The target is thioredoxin from Rhodopirellula.

Target sequence: MEEDKPLMVVVGAPWCPACETLKKTTIANMQNSGELDGVSVALVDRDAEPELAKTLMENEKMIPQIILYSKTEDGRWSRRKLTGYQPVQPVRSLIKRVTATLGRG

Starting nanobody, numbered sequentially along its chain: QVQLQESGGGLVQAGGSLRLSCAASGSISSIIVMGWYRQAPGKEREQVAGINPSGYTSYADSVKGRFTISRDNDTVYLQMNSLKPEDTAVYYCAAFTPLGNSPKLRINYWGQGTQVTVSS

In silico complex, binder last:
Amino acid sequence: MEEDKPLMVVVGAPWCPACETLKKTTIANMQNSGELDGVSVALVDRDAEPELAKTLMENEKMIPQIILYSKTEDGRWSRRKLTGYQPVQPVRSLIKRVTATLGRG
Amino acid sequence: QVQLQESGGGLVQAGGSLRLSCAASGSISSIIVMGWYRQAPGKEREQVAGINPSGYTSYADSVKGRFTISRDNDTVYLQMNSLKPEDTAVYYCAAFTPLGNSPKLRINYWGQGTQVTVSS
């Protein structure tokens, strides 16, 4: 069965306190609660992978970034982004927005 | 698992053009970036170009304006124009994917490489 989960990319750097807090609190809490089971997640270190990060961040340079890619019913990709530290609620809302099922709950 | 197969390399005169292709197969729905890298003998591998799921492209400064990455479904292309002897290298296709539900680093997949040789 093909995996059509949304792809969530978190771009940060180890010297960036907001990036570490996002990863260690918000992302970790959502992982532990099962909220990310329907999402494929990748953590990207901007300094270790500068070219990959550039391709994902596009024209925006601020970190952290949470970038959510989802494939719509017509086969095209949509991209949505949050910049800066985020608590759980905005990230939860972002994921609900792109869920292919009736995620208005 | 993702499998990548490059084609289109060869010998070309300086100023000429080549088009590289990379066909991806396997678990391709989770690929977040595809790209082209190159390695000349005795040098470090370097990124040439990348493309994200929404179609945004990025390039190394050394190839901007001469190379164009594009994607058609599971195939990625590199159009190489105005080739210089300095572009001589093995060119590798690469794919970057996440690991399922875990917040782990992406897994890199590489093709076998295709030789591009630009003569003076």

All structures here are predicted, and every binding outcome is computed from them rather than measured.

Problem: How do S29V and Y56K affect the starting nanobody?

Solution: They are predicted to destabilize the complex greatly. In CDR1, valine gives up serine's hydrogen bond to the backbone of target E3. In CDR2, lysine still touches target E58 but loses tyrosine's packing against target T55 and hydrogen bond to target N59. Either substitution could be responsible, and the starting design remains the current lead.

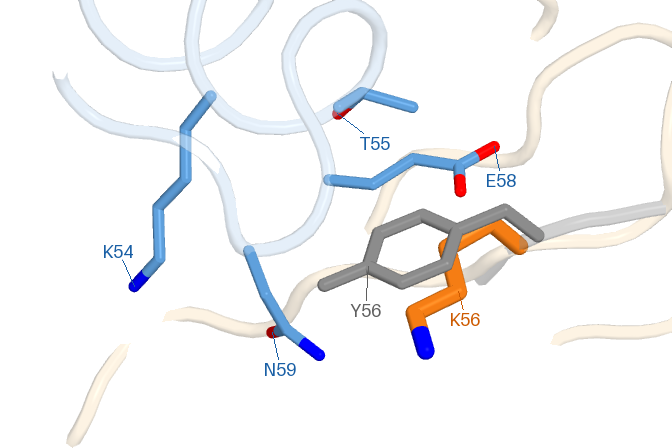
Y56K near target T55, E58 and N59, with the old side chain gray, the new one orange and target residues blue. In every panel, a dashed line is a polar contact in that particular model; the text follows the consensus of the predictions, so the two can differ.

Problem: What follows from P53N, G100E and L105W?

Solution: The result is a predicted loss. Binder N53 contacts target Y69 and W77 as proline did, while E100 in CDR3 finds no stable partner. Binder W105 gains packing against target strand residues A42, L43 and V44, but binder S54 leaves target R79. These contacts single out no cause.

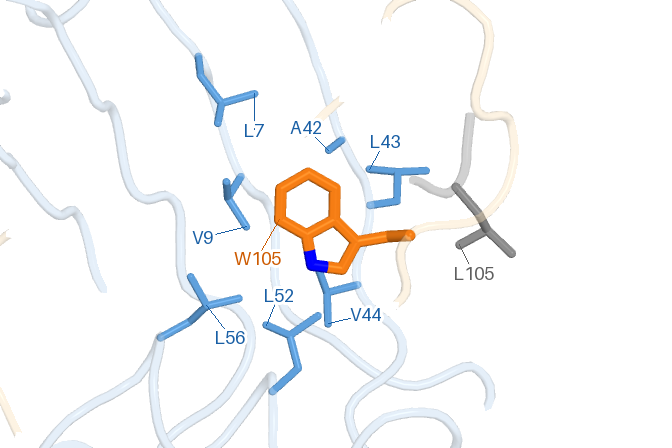
L105W beside target A42, L43 and V44.

Problem: What does G50S do on its own?

Solution: It is predicted to stabilize the complex. Glycine at this CDR2 position hardly reaches target helix residue T55, whereas serine rests against it, probably filling a small gap. This mutant becomes the current lead.

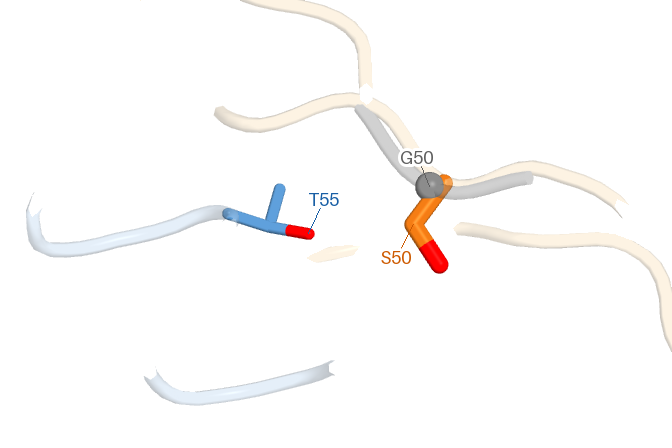
G50S beside target T55.

Problem: How does the current lead respond to I32V and S50T?

Solution: The pair brings a predicted loss. In CDR1, residue 32 trades target V9 for L7, Y69 and W77, while binder T50 hydrogen-bonds to target T55. Other hydrogen bonds appear, but the salt bridge from binder R106 to target E49 disappears. The new contacts apparently fail to repay the old.

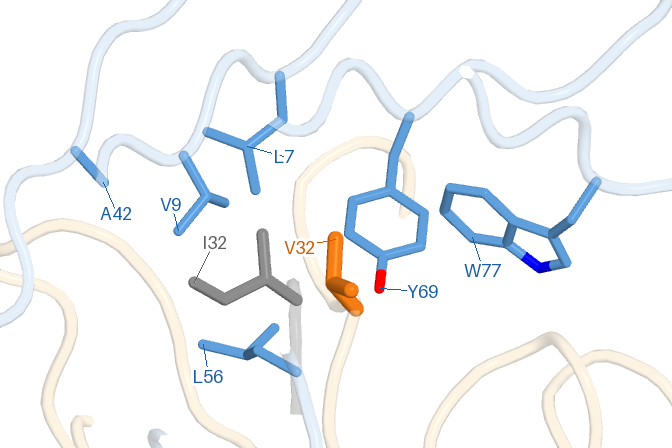
I32V among target L7, V9, Y69 and W77.

Problem: What happens with S29H, Y56R and N101T?

Solution: A large loss is predicted. Previously, binder S29 hydrogen-bonded to the backbone of target E3, binder Y56 lay against target T55 and E58, and the backbone of binder N101 bonded to target Q31. The mutant cannot be placed reliably on the target, so its contacts offer no explanation.

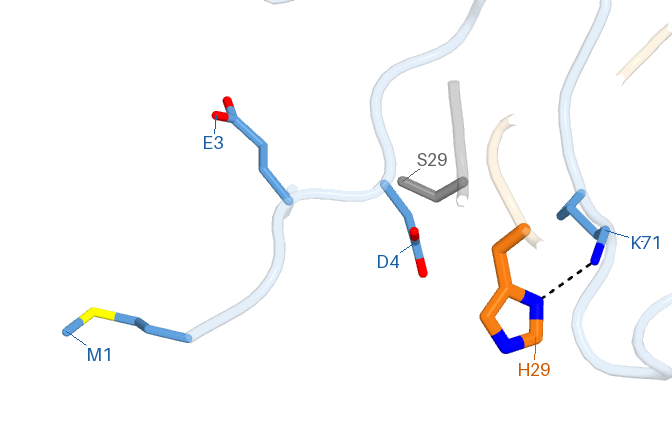
S29H near target E3, D4 and K71.

Problem: How do the CDR3 substitutions F96Y, P98F and R106K fare?

Solution: They are predicted to destabilize the complex. Binder Y96 stays against target L52, and F98 reaches target L7 as well as S40. Lysine, however, keeps neither arginine's salt bridge to target E49 nor its packing against target L52, suggesting that positive charge alone is insufficient. CDR1 also loses its hydrogen bond to target E3 and contact with target V9.

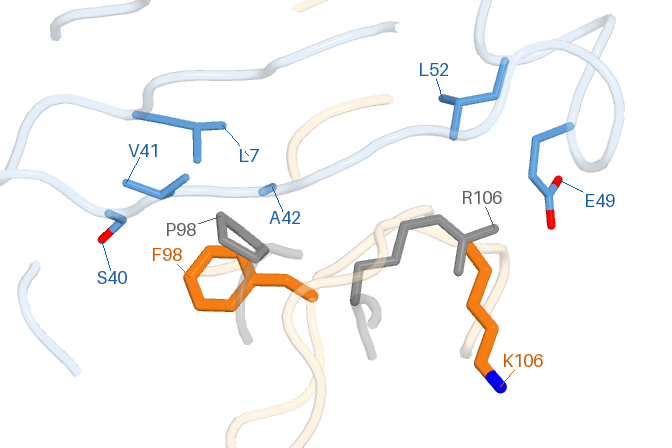
P98F and R106K with target L7, S40, E49 and L52.

Problem: What is the effect of P98N with R106D?

Solution: This mutant shows a predicted loss. Asparagine only grazes the target strand where proline touched S40. Aspartate puts a negative charge near target E49, plausibly turning arginine's attraction into repulsion.

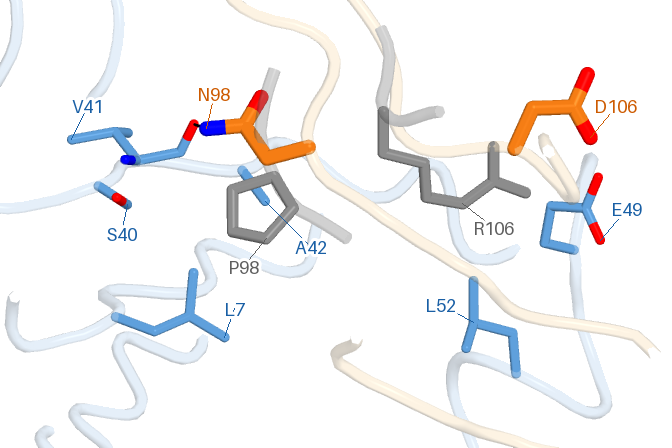
P98N and R106D with target S40, A42 and E49.

Problem: What comes of combining P53Y, F96M and R106Y?

Solution: Strong destabilization is predicted. Each new side chain keeps its predecessor's packing partners, but neutral tyrosine cannot form the salt bridge to target E49. The nanobody also shifts, losing its hydrogen bond to target E3 and packing against target V9, perhaps because the new shapes fit differently.

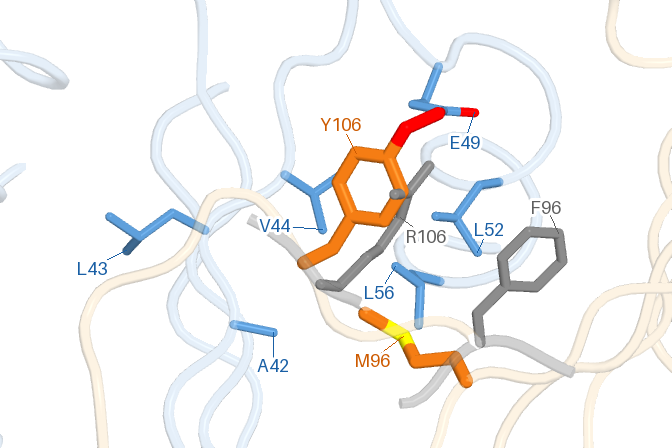
R106Y and F96M near target E49 and L52.

Problem: How do S30N, Y56G and L105I compare with the current lead?

Solution: Together they give a predicted gain and are carried forward. Binder N30 only brushes the target, I105 has no consistent partner, and G56 gives up tyrosine's packing against target T55 and E58. Meanwhile, binder N52 and S54 settle against target Y69. Glycine may let CDR2 adjust, though its contribution is not isolated.

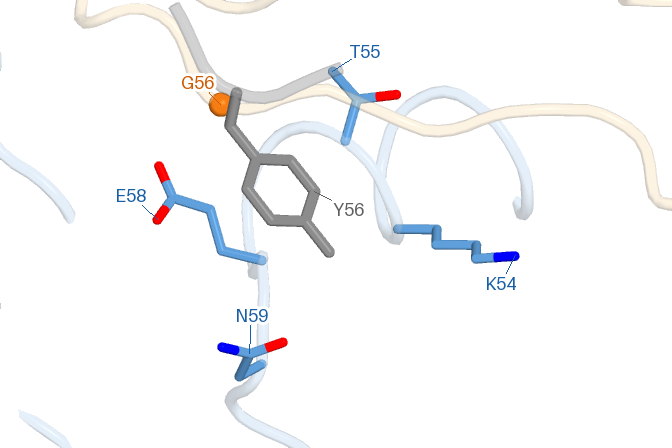
Y56G near target T55 and E58.

Problem: What do N52D, S54A and R106K do?

Solution: They are predicted to destabilize the complex substantially. Binder N52 hydrogen-bonds to target E58, Y69 and the T55 backbone. Aspartate keeps the Y69 bond and gains a salt bridge to target R79, but it lacks the amide's donor group and brings like charge near E58. Binder A54 still touches target Y69, while K106 loses arginine's bonds to target E49 and the L43 backbone.

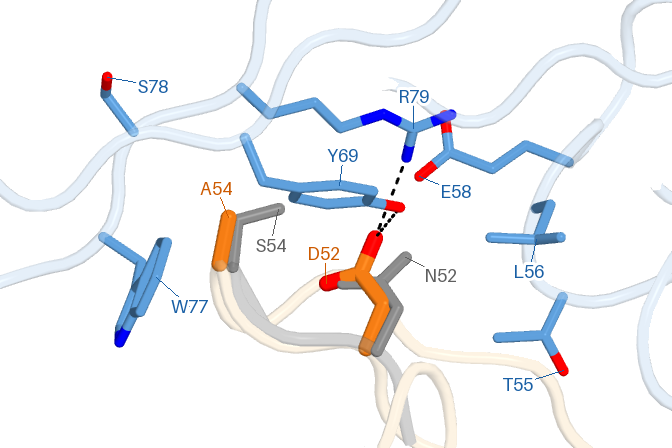
N52D and S54A among target T55, E58, Y69 and R79.

Problem: What does P98F do alone?

Solution: Predicted stability is essentially unchanged, and the substitution is not kept. Proline only skims the target strand, whereas phenylalanine lies against target L7, S40 and A42. The added contact brings no evident benefit.

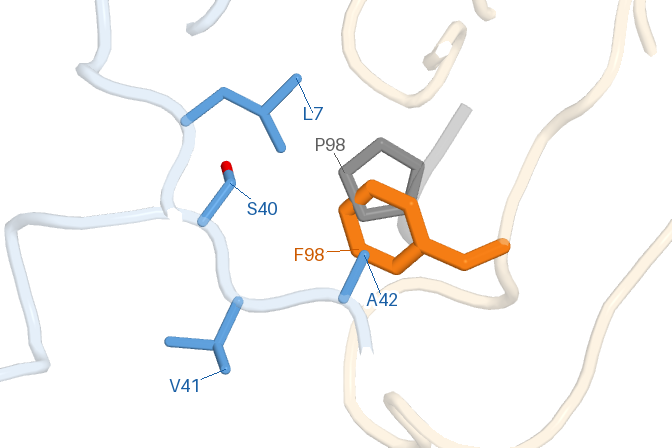
P98F beside target L7, S40 and A42.

Problem: How does a mutant carrying V33W and P103Y fare?

Solution: It suffers a large predicted loss. In CDR1, tryptophan adds a hydrogen bond to target T55 but loses valine's contact with target L56. In CDR3, tyrosine loses proline's packing against target V41 and its backbone hydrogen bond with target L43. The salt bridge to target E49 also breaks. One or both sites may lack room for a large ring.

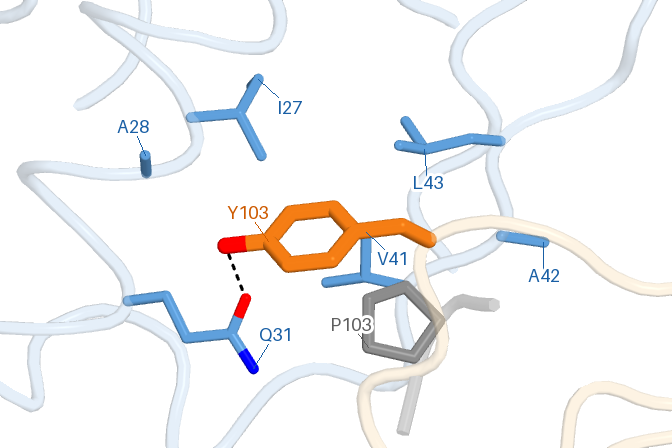
P103Y near target Q31, V41 and L43.

Problem: What happens when N52D is paired with S54V?

Solution: The pair is predicted to destabilize the complex. Aspartate again exchanges hydrogen bonds to target T55 and E58 for a salt bridge to target R79. Binder residue 54 moves from target Y69 to W77, S78 and R79, the nanobody shifts, and binder R106 loses its salt bridge. Both N52D mutants point to a need for the amide, although neither tests it alone.

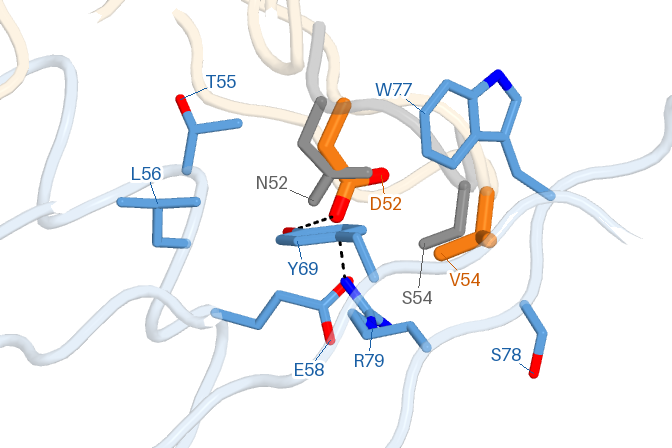
N52D and S54V among target E58, Y69, W77 and R79.

Problem: What results from Y59G and G100E?

Solution: They are predicted to stabilize the complex, making this mutant the current lead. Residue 59 in CDR2 scarcely meets target K54 before or after, and binder E100 makes no lasting contact. Binder K64 no longer sits near target K54, which may ease repulsion, but direct contacts do not explain the gain.

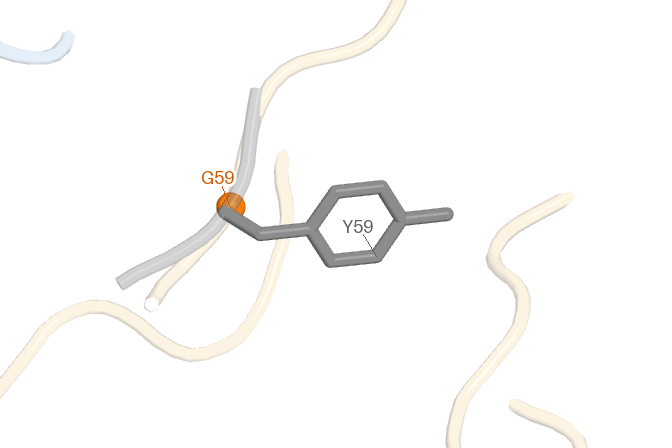
Y59G, with no target residue close enough to be drawn.

Problem: How does F96Y fare by itself?

Solution: It gives a predicted loss. Both rings rest against target L52, but binder I32 loses target V9 and binder P98 loses target A42. The added hydroxyl may suit this hydrophobic site poorly and disturb nearby packing.

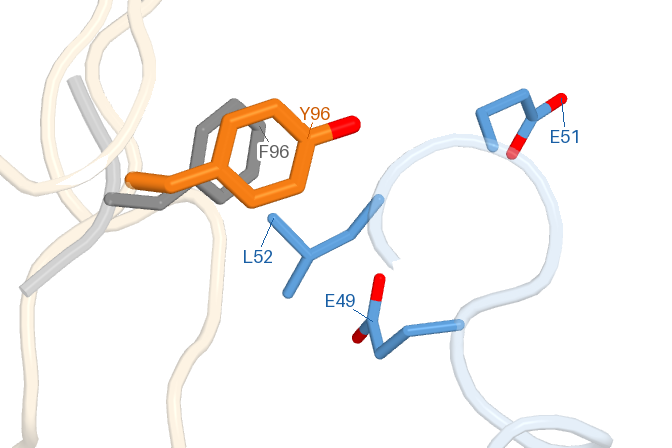
F96Y near target E49, E51 and L52.

Problem: What about I51T with F96L?

Solution: Destabilization is predicted. Binder residue 51 remains marginal to target T55, and leucine keeps the contact with target L52, yet binder I32 separates from target V9. Leucine may fill the space less well than phenylalanine, though I51T could also contribute.

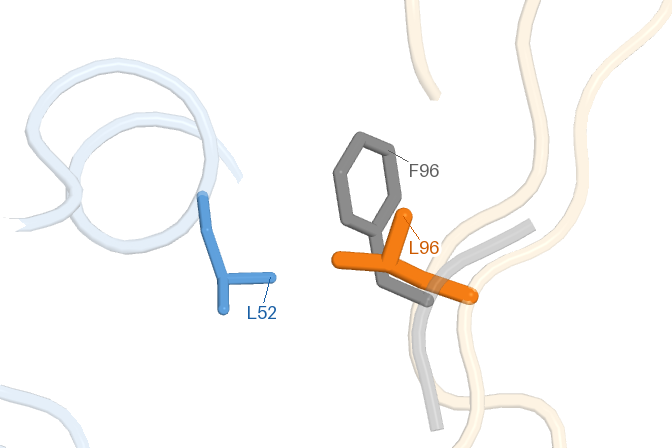
F96L beside target L52.

Problem: How do I32V and F96Y behave together?

Solution: The prediction is a loss. The shorter valine touches target L7 instead of V9, while tyrosine stays against target L52. Since F96Y is unfavorable alone, valine's share is uncertain.

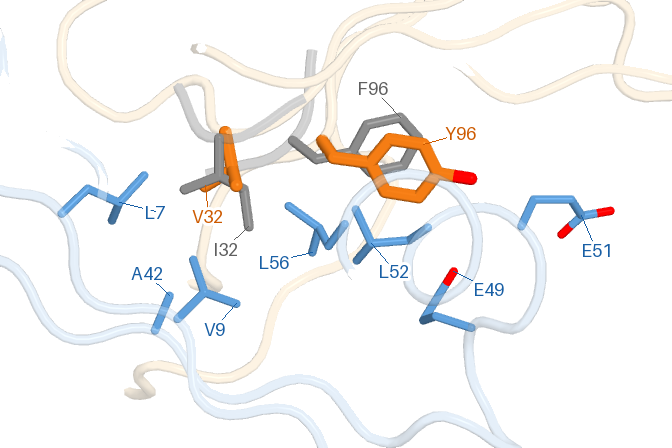
I32V and F96Y with target L7, V9 and L52.

Problem: What is the outcome of I32F, S54N and P103V?

Solution: They are predicted to destabilize the complex severely. The original residues contact target V9, Y69, and V41 and L43, respectively. No trustworthy arrangement emerges for the mutant, so the loss cannot be traced to one site.

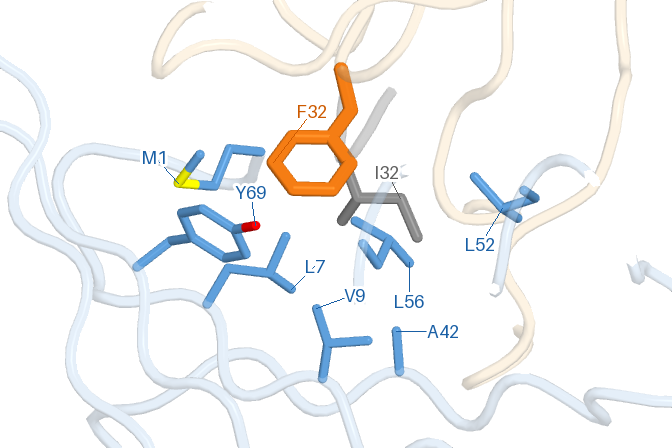
I32F among target L7, V9 and L56.

Problem: With Y59G and G100E now present, what does P98F do?

Solution: It leaves predicted stability about level, so proline stays. Phenylalanine extends the contact from target A42 to L7, S40 and V41. However, binder I32 loses target V9 and binder K104 approaches the like-charged target K23, possibly offsetting that packing.

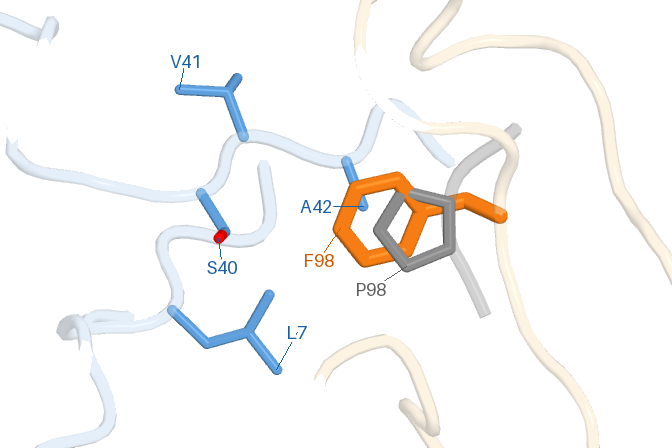
P98F beside target L7, S40, V41 and A42.

The best design carries S30N, G50S, Y56G, Y59G, G100E and L105I. It shows a large predicted gain over the start, with a confidently modelled interface.

Final sequence: QVQLQESGGGLVQAGGSLRLSCAASGSISNIIVMGWYRQAPGKEREQVASINPSGGTSGADSVKGRFTISRDNDTVYLQMNSLKPEDTAVYYCAAFTPLENSPKIRINYWGQGTQVTVSS

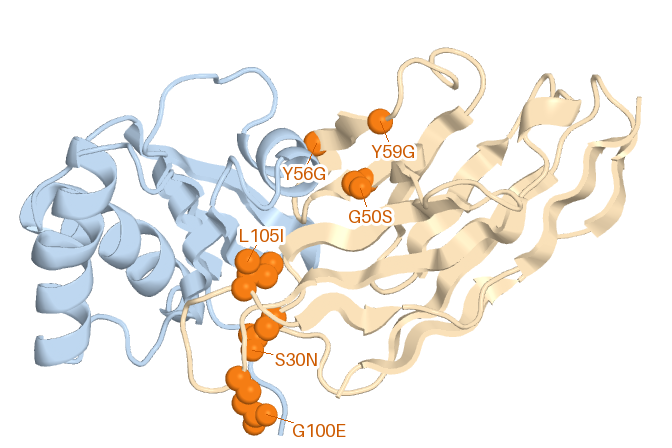
The final complex, with the target pale blue, the binder pale orange and side chains that differ from the start as orange spheres.

Against the target helix bearing L52, T55 and L56, the predictions favor a binder with compact hydrophobic V33, phenylalanine at 96, and small serines at 50 and 58. On the target strands, they favor binder I32 against target V9, binder P53 against target Y69 and W77, and binder P103 sharing a backbone hydrogen bond with target L43. In the final model, binder N30 also bonds to target S40, and binder I105 touches target V44 and L52.

The preferred polar groups are the binder's N52 amide, which links target T55, E58 and Y69, and its S29, which bonds to the backbone of target E3. Arginine also appears preferred at binder 106, although its salt bridge to target E49 is not among the final contacts.

The predictions disfavor tyrosine at binder 96. Less certainly, because these substitutions come in combinations, they disfavor acids at binder 52 and 106, positive charge at 56, and large aromatics at 32, 33 and 103. Extra contact alone, as with phenylalanine at binder 98, earns no predicted gain.